# Side-chain changes in a nanobody against a phage DUF4397 protein

The target is a DUF4397 domain-containing protein from an uncultured Caudovirales phage, possibly a single domain of it.

Target sequence: MNIIKPSANVISLTTQNTVYNSVLVYVAATTAAQVNVFSNASTQYASFVVPANQYIFVQKNPTDLISANVAVLATPAAYRG

Starting nanobody sequence: QVQLVESGGGLVQAGGSLRLSCAASGNISGSYLRGWYRQTPGSQRELVATILILADGSAGNTNYVDSVKGRFTISGDNAKNTVYLQMSSLKPEDTAVYYCNLLSVDLGRLLPSTYWGQGTQVTVSS

A model of the two together, with the target as the first chain:
Amino acid sequence: MNIIKPSANVISLTTQNTVYNSVLVYVAATTAAQVNVFSNASTQYASFVVPANQYIFVQKNPTDLISANVAVLATPAAYRG
Amino acid sequence: QVQLVESGGGLVQAGGSLRLSCAASGNISGSYLRGWYRQTPGSQRELVATILILADGSAGNTNYVDSVKGRFTISGDNAKNTVYLQMSSLKPEDTAVYYCNLLSVDLGRLLPSTYWGQGTQVTVSS
């Protein structure tokens, strides 16, 4: 695993979304954002903060949902092997 | 480099309206998030509204903080590389310095780039 490539399929994320059923999602935030991960619409299993002006990668099952408490940029990403 | 210039702030009576503009210049590629934030003395800068601008220049989804829903509308004009915040039914608590923001991602470096305007004062008198 040498390089991670974000997709050009960018969305603005707030409400629950699979982000194109991606296993890996790049998330970038202007202000600190709480990002939550759900195995289905009713079951949150993870929560973490993306700091202001920073990014993080979220690894999840394809159909898992992610949400954010403020609008963030999200895009599918993939490992380049 | 991207530069953002706000305009349209000023003094308005409660119940009135203002339209803020934010013109962007410089090289912007791909999809990016434009937003309006506001700040009062002693507080952190707070999100007001965002709009996604897609790579083809069309507008994507919008988001608003609950306190402005139904009163404020964010919109874009791709031809002018400008976003607007239409503020209606203004209240004294809307008094703040309003800043526009642009968040983009350099896909080759994975680093987000954020840009802020200089701010424009909005004052709502009772």

Numbering is sequential along each chain, without an antibody numbering scheme. All structures and binding effects described here are computed, not measured.

The site is formed mostly by strands. In the starting design, the binder's CDR2 and nearby framework meet target Val10 to Thr14, Val70 and Ala71, while CDR1 touches Val10. CDR3 lies across target Tyr26 to Thr30 and Asn53 to Phe57. This design is the first lead, and each variant is built on and compared with the current lead.

## 1. L33V/L52D/L110Q

Binder Leu33 in CDR1 grazes target Ser12 and Ala71 to Leu73, and Leu52 in CDR2 rests against Val10 and Ile11. Leu110 in CDR3 contacts target Tyr26 and Phe57, hydrogen-bonding to Tyr26 through its backbone. The predicted effect of L33V/L52D/L110Q is that binding gets much weaker, and the lead stands. No reliable pose emerges. Polar groups may suit these hydrophobic patches poorly, but no single mutation can be blamed.

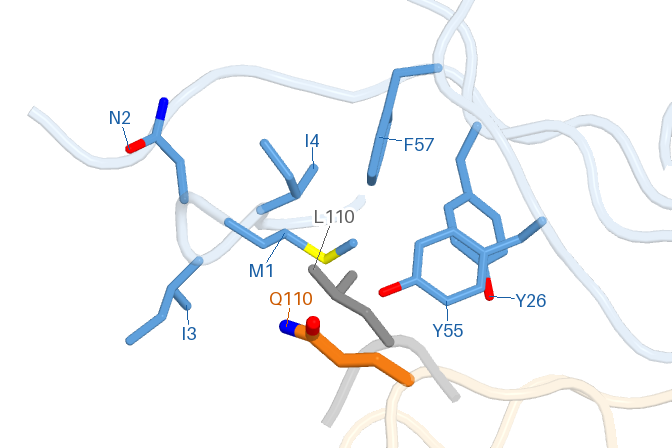
L110Q near target Ile3, Tyr26, Tyr55 and Phe57, with the old side chain gray, the new one orange and target residues blue. Here and below, any dashes link polar atoms that lie close in one sampled model; the text follows the consensus of the predictions, so the two can differ.

## 2. A55P

Binder Ala55 in CDR2 has no persistent target contact. Should the binder carry A55P, its predicted affinity falls sharply, so alanine stays. The complex cannot be modelled with confidence. Contacts do not explain this, though proline restricts the backbone and may distort the loop.

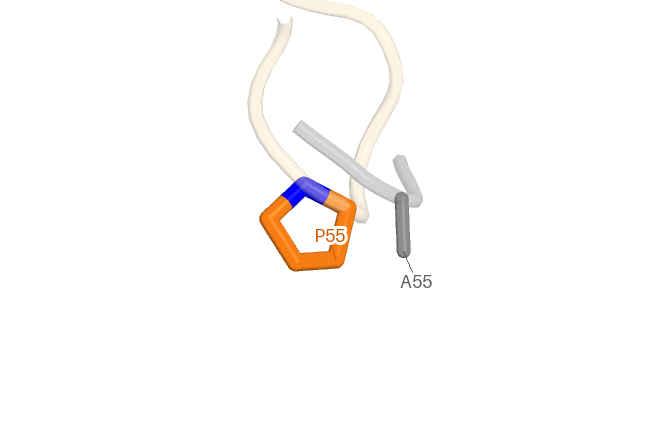
A55P overlaid on the lead's pose, with no target residue close enough to draw.

## 3. L33Q/L107F

Binder Leu33 lightly touches target Ser12 and Ala71 to Leu73, while Leu107 in CDR3 contacts Pro6. Predicted binding with L33Q/L107F is steady, and neither mutation is kept. Gln33 hydrogen-bonds to target Ser12, and Phe107 reaches both Pro6 and Tyr26. Binder Thr50 and Asn63 also gain bonds to Ser12, but Leu110 loses its packing against Tyr26. Extra hydrogen bonds may merely replace those made with water.

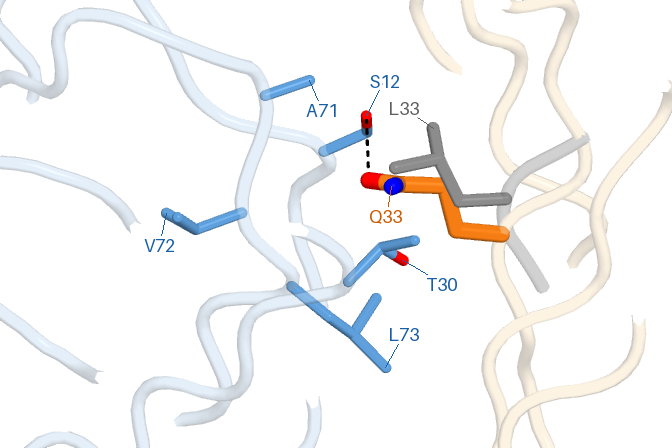
L33Q beside target Ser12, Ala71, Val72 and Leu73.

## 4. T114E

Binder Thr114 in CDR3 sits against target Asn53. T114E is predicted to weaken binding greatly and is discarded. No dependable pose is found. A long, charged glutamate may fit poorly where a small, neutral side chain sat.

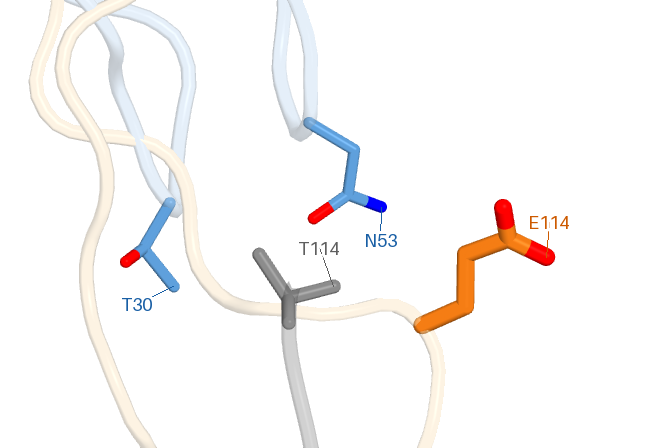
T114E overlaid on the lead's pose, near target Thr30 and Asn53.

## 5. V105I/G108D/L111N

In the binder's CDR3, Val105 contacts target Tyr26 and Leu73, Gly108 has no lasting partner, and Leu111 brushes Tyr26. With V105I/G108D/L111N, affinity is expected to rise, and this design becomes the current lead. Ile105 contacts target Pro6 and Tyr26, Asn111 lies against Tyr55, and binder Pro112 gains Ala28. Asp108 has no steady partner either. The loop may sit better over the tyrosines, although the contributions cannot be separated.

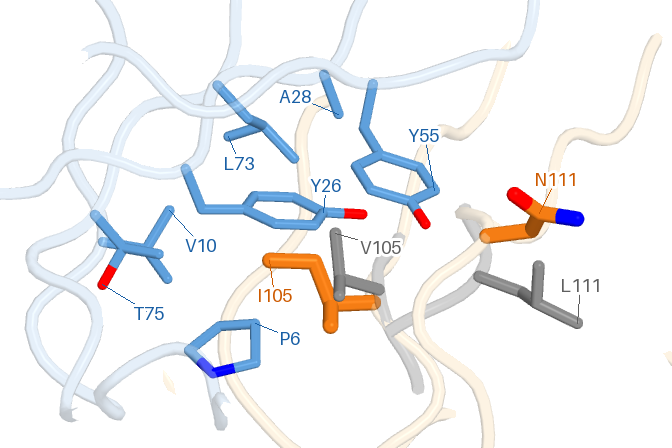
V105I and L111N among target Pro6, Tyr26, Ala28, Tyr55 and Leu73.

## 6. N111L/T114S

Binder Asn111 contacts target Tyr55, and Thr114 both touches and hydrogen-bonds to Asn53. The computed verdict on N111L/T114S is little change in binding, so the lead is retained. Leu111 only skims target Tyr26 and Tyr55, and binder Leu110 loses Tyr55. Ser114 keeps the bond to Asn53, suggesting that the hydroxyl matters more than threonine's methyl group.

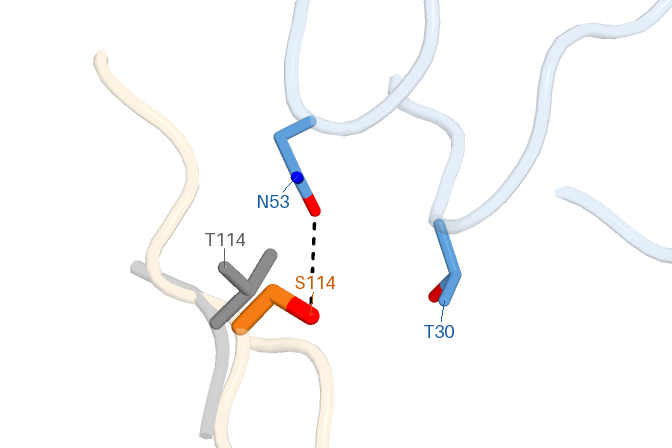
T114S near target Thr30 and Asn53.

## 7. L33V/N111Y

Binder Leu33 now rests on target Leu73, and Asn111 on Tyr55. The expected effect of L33V/N111Y is a large loss of binding, and both are dropped. The variant has no trustworthy pose. Valine may fall short of Leu73, or tyrosine may crowd Tyr55.

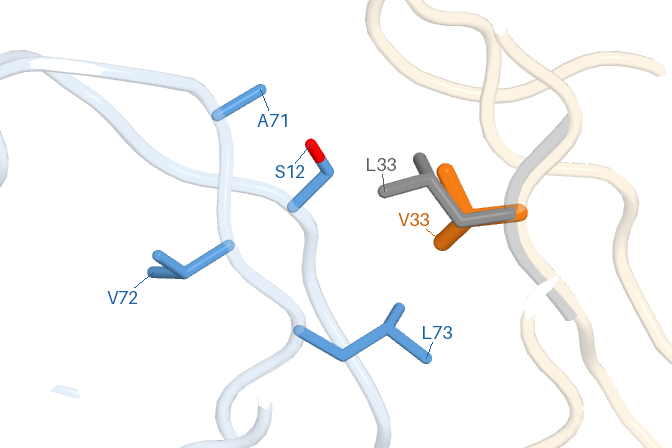
L33V overlaid on the lead's pose, near target Ser12, Ala71, Val72 and Leu73.

## 8. L52I

Binder Leu52 lies against target Val10 and Ile11. Should the binder carry L52I, its predicted affinity rises greatly, making this the current lead. Ile52 keeps both contacts and adds target Ser12. Binder Leu33 also reaches Ser12, Thr50 hydrogen-bonds to it, and Asn63 bonds to its backbone while giving up its bond to Thr14 and contact with Ala71. Isoleucine is similarly hydrophobic but branches nearer the backbone, a shape that probably seats this region better against the target strand.

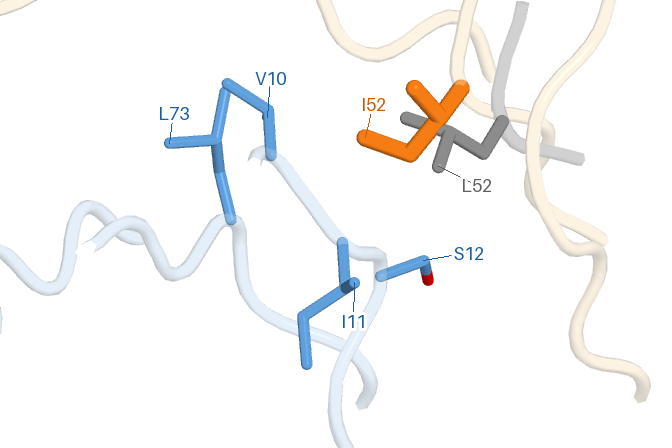
L52I beside target Val10, Ile11, Ser12 and Leu73.

## 9. L33N/I52N/P112N

Binder Leu33 contacts target Ser12 and Leu73, and Ile52 covers Val10 to Ser12. Pro112 in CDR3 nestles against target Ala28 and Asn53 to Tyr55. Predicted binding with L33N/I52N/P112N is much worse, and the lead stands. No convincing complex is modelled. Replacing nonpolar packing with amides probably costs too much, though each mutation's share is unknown.

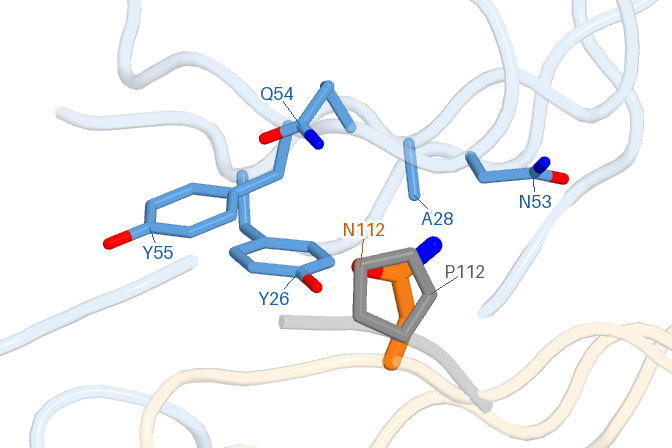
P112N overlaid on the lead's pose, near target Tyr26, Ala28, Asn53, Gln54 and Tyr55.

## 10. L33T

Binder Leu33 spans target Ser12 and Leu73. L33T is predicted to make binding far weaker, so leucine remains. The pose is again uncertain, this time from a lone mutation. Designs with valine or asparagine here also fare badly, whereas the one with glutamine holds level. Reach and shape may therefore matter more than hydrophobicity alone.

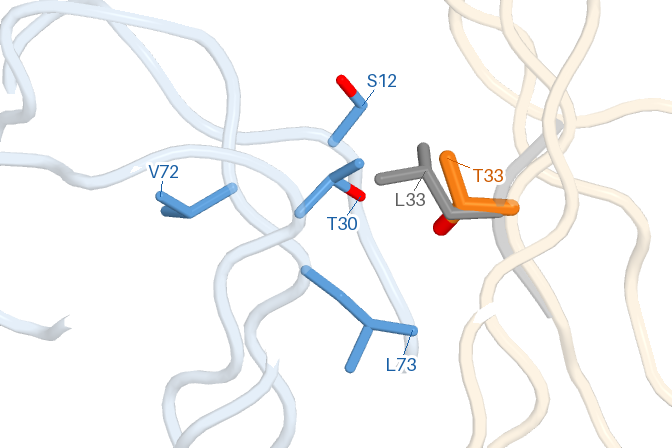
L33T overlaid on the lead's pose, near target Ser12, Val72 and Leu73.

## 11. L54D

Binder Leu54 in CDR2 contacts target Ala8. With L54D, affinity is expected to fall steeply, and the mutation is not adopted. Asp54 loses Ala8 and only grazes Val10, while binder Asn63 regains its bond to target Thr14. A carboxylate is probably unfavorable beside these nonpolar residues.

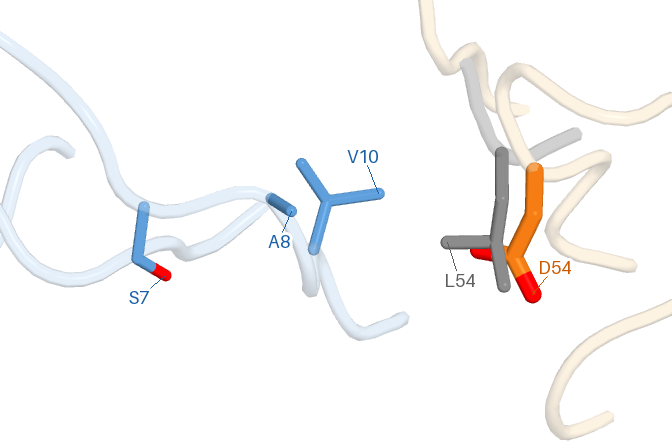
L54D near target Ser7, Ala8 and Val10.

## 12. L107V

Binder Leu107 touches target Ile4 and Pro6. The computed verdict on L107V is essentially unchanged binding, and the lead stays. Val107 makes no persistent target contact. Since the design with phenylalanine here also holds level, this packing seems to contribute little.

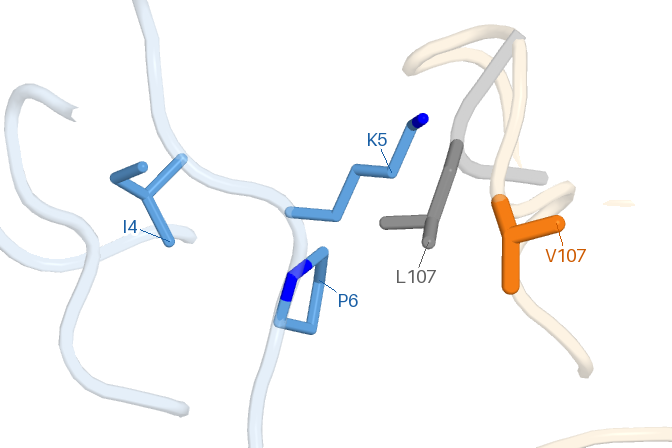
L107V near target Ile4, Lys5 and Pro6.

## 13. L54I

Binder Leu54 rests against target Ala8. L54I is expected to leave binding neither stronger nor weaker, and leucine is kept. Like aspartate, Ile54 loses Ala8 and just brushes Val10. The aspartate penalty thus seems to come from charge or polarity rather than the lost contact.

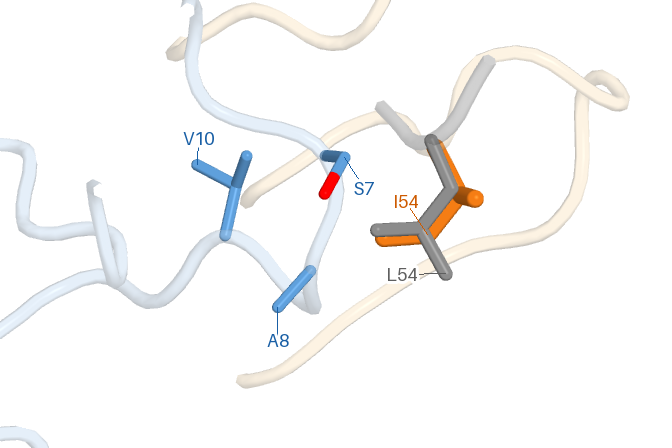
L54I near target Ser7, Ala8 and Val10.

## 14. L103M/L110W

Binder Leu103 in CDR3 contacts target Ala28, Thr30 and Leu73. Leu110 contacts target Ile4, Tyr55 and Phe57, with its backbone bonded to Tyr26. Should the binder carry L103M/L110W, its predicted affinity holds steady, so neither is retained. Met103 trades Thr30 for Ala29, and Trp110 keeps leucine's interactions while adding packing with Ile3, Lys5 and Tyr26. Binder Asn101 loses its hydrogen bond to target Thr30, which may offset the broader coverage.

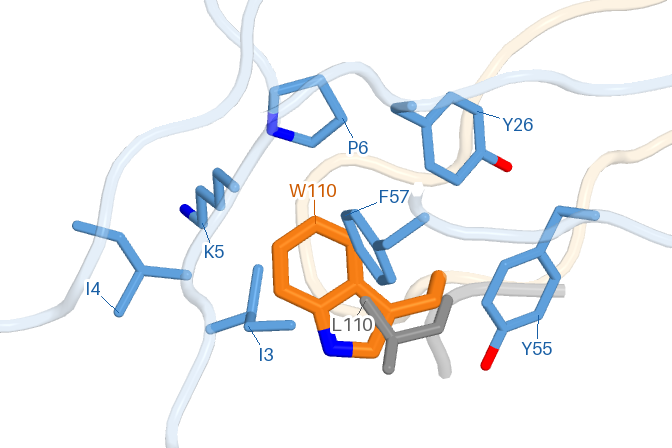
L110W among target Ile3, Ile4, Lys5, Tyr26, Tyr55 and Phe57.

## 15. N101L/L110V/N111K

Binder Asn101 in CDR3 hydrogen-bonds to target Thr30, Leu110 contacts Ile4, Tyr55 and Phe57, and Asn111 lies on Tyr55. Predicted binding with N101L/L110V/N111K is worse, and the lead stands. Leu101 cannot make the bond, Val110 trades Ile4 for Tyr26 packing while keeping its backbone bond, and Lys111 makes only glancing contacts. Binder Tyr37 gains bonds to target Thr30 and Thr31, but binder Leu33, Thr114 and Trp116 lose packing with Ser12, Asn53 and Thr30, respectively. The decline may reflect this general loosening.

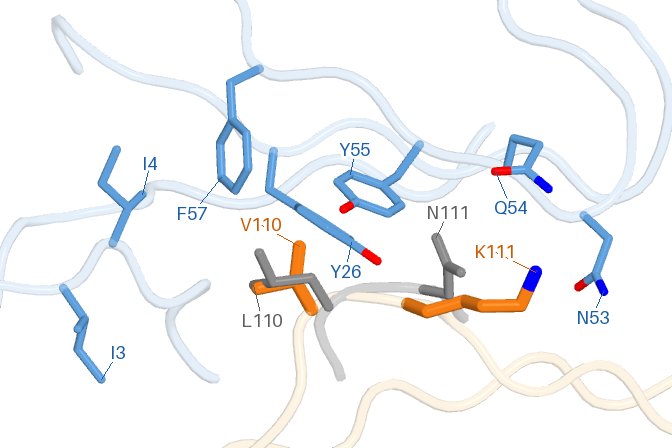
L110V and N111K near target Ile4, Tyr26, Asn53, Tyr55 and Phe57.

## 16. Y32H/T114S

Binder Tyr32 in CDR1 grazes target Leu73, and Thr114 touches and hydrogen-bonds to Asn53. The predicted effect of Y32H/T114S is that binding gets stronger, and this design becomes the current lead. His32 still only grazes Leu73, Ser114 keeps the bond, and binder Leu103 loses contact with Leu73. These contacts do not explain the gain. T114S brings no net change when paired with N111L, which hints at a role for His32 without isolating it.

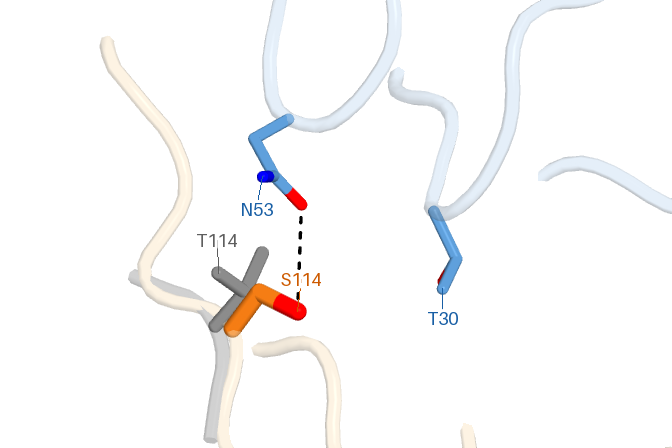
T114S beside target Thr30 and Asn53.

## The final design

The best design carries Y32H/L52I/V105I/G108D/L111N/T114S. It has a confidently modelled interface and is predicted to bind far better than the starting nanobody.

Final sequence: QVQLVESGGGLVQAGGSLRLSCAASGNISGSHLRGWYRQTPGSQRELVATIIILADGSAGNTNYVDSVKGRFTISGDNAKNTVYLQMSSLKPEDTAVYYCNLLSIDLDRLNPSSYWGQGTQVTVSS

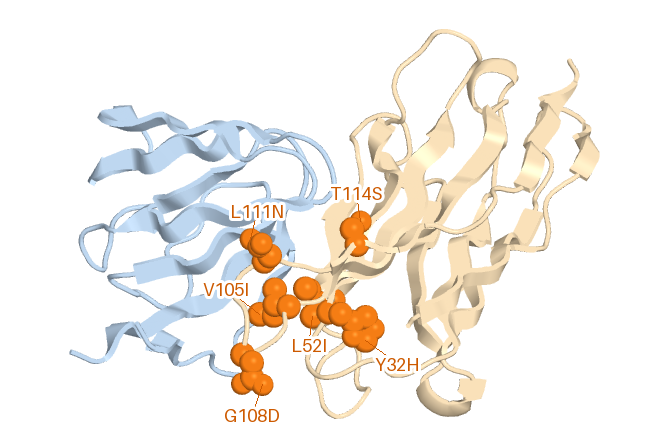
The whole final complex, with the target pale blue, the binder pale orange and side chains that differ from the start as orange spheres.

## What the target wants from a binder

Along target Val10 to Ser12, the predictions favor isoleucine at binder position 52, the only gain traced to a single mutation. Binder Thr50, Asn61 and Asn63 surround it with hydrogen bonds to Ser12. Position 33 appears to need the reach of leucine or glutamine, and position 54 a nonpolar side chain.

In CDR3, the favored design places binder Ile105, Leu110, Asn111 and Pro112 across target Tyr26, Tyr55 and Phe57, with Leu110's backbone bonded to Tyr26. Binder Asn101 bonds to target Thr30, and a small hydroxyl side chain at 114 bonds to Asn53. Position 107 tolerates hydrophobic residues of varied size.

The predictions disfavor threonine at binder position 33, aspartate at 54, proline at 55 and glutamate at 114. Valine or asparagine at 33 and polar residues at 52 are also suspect, though tested only in combinations. Added bulk or extra contacts do not by themselves ensure stronger predicted binding.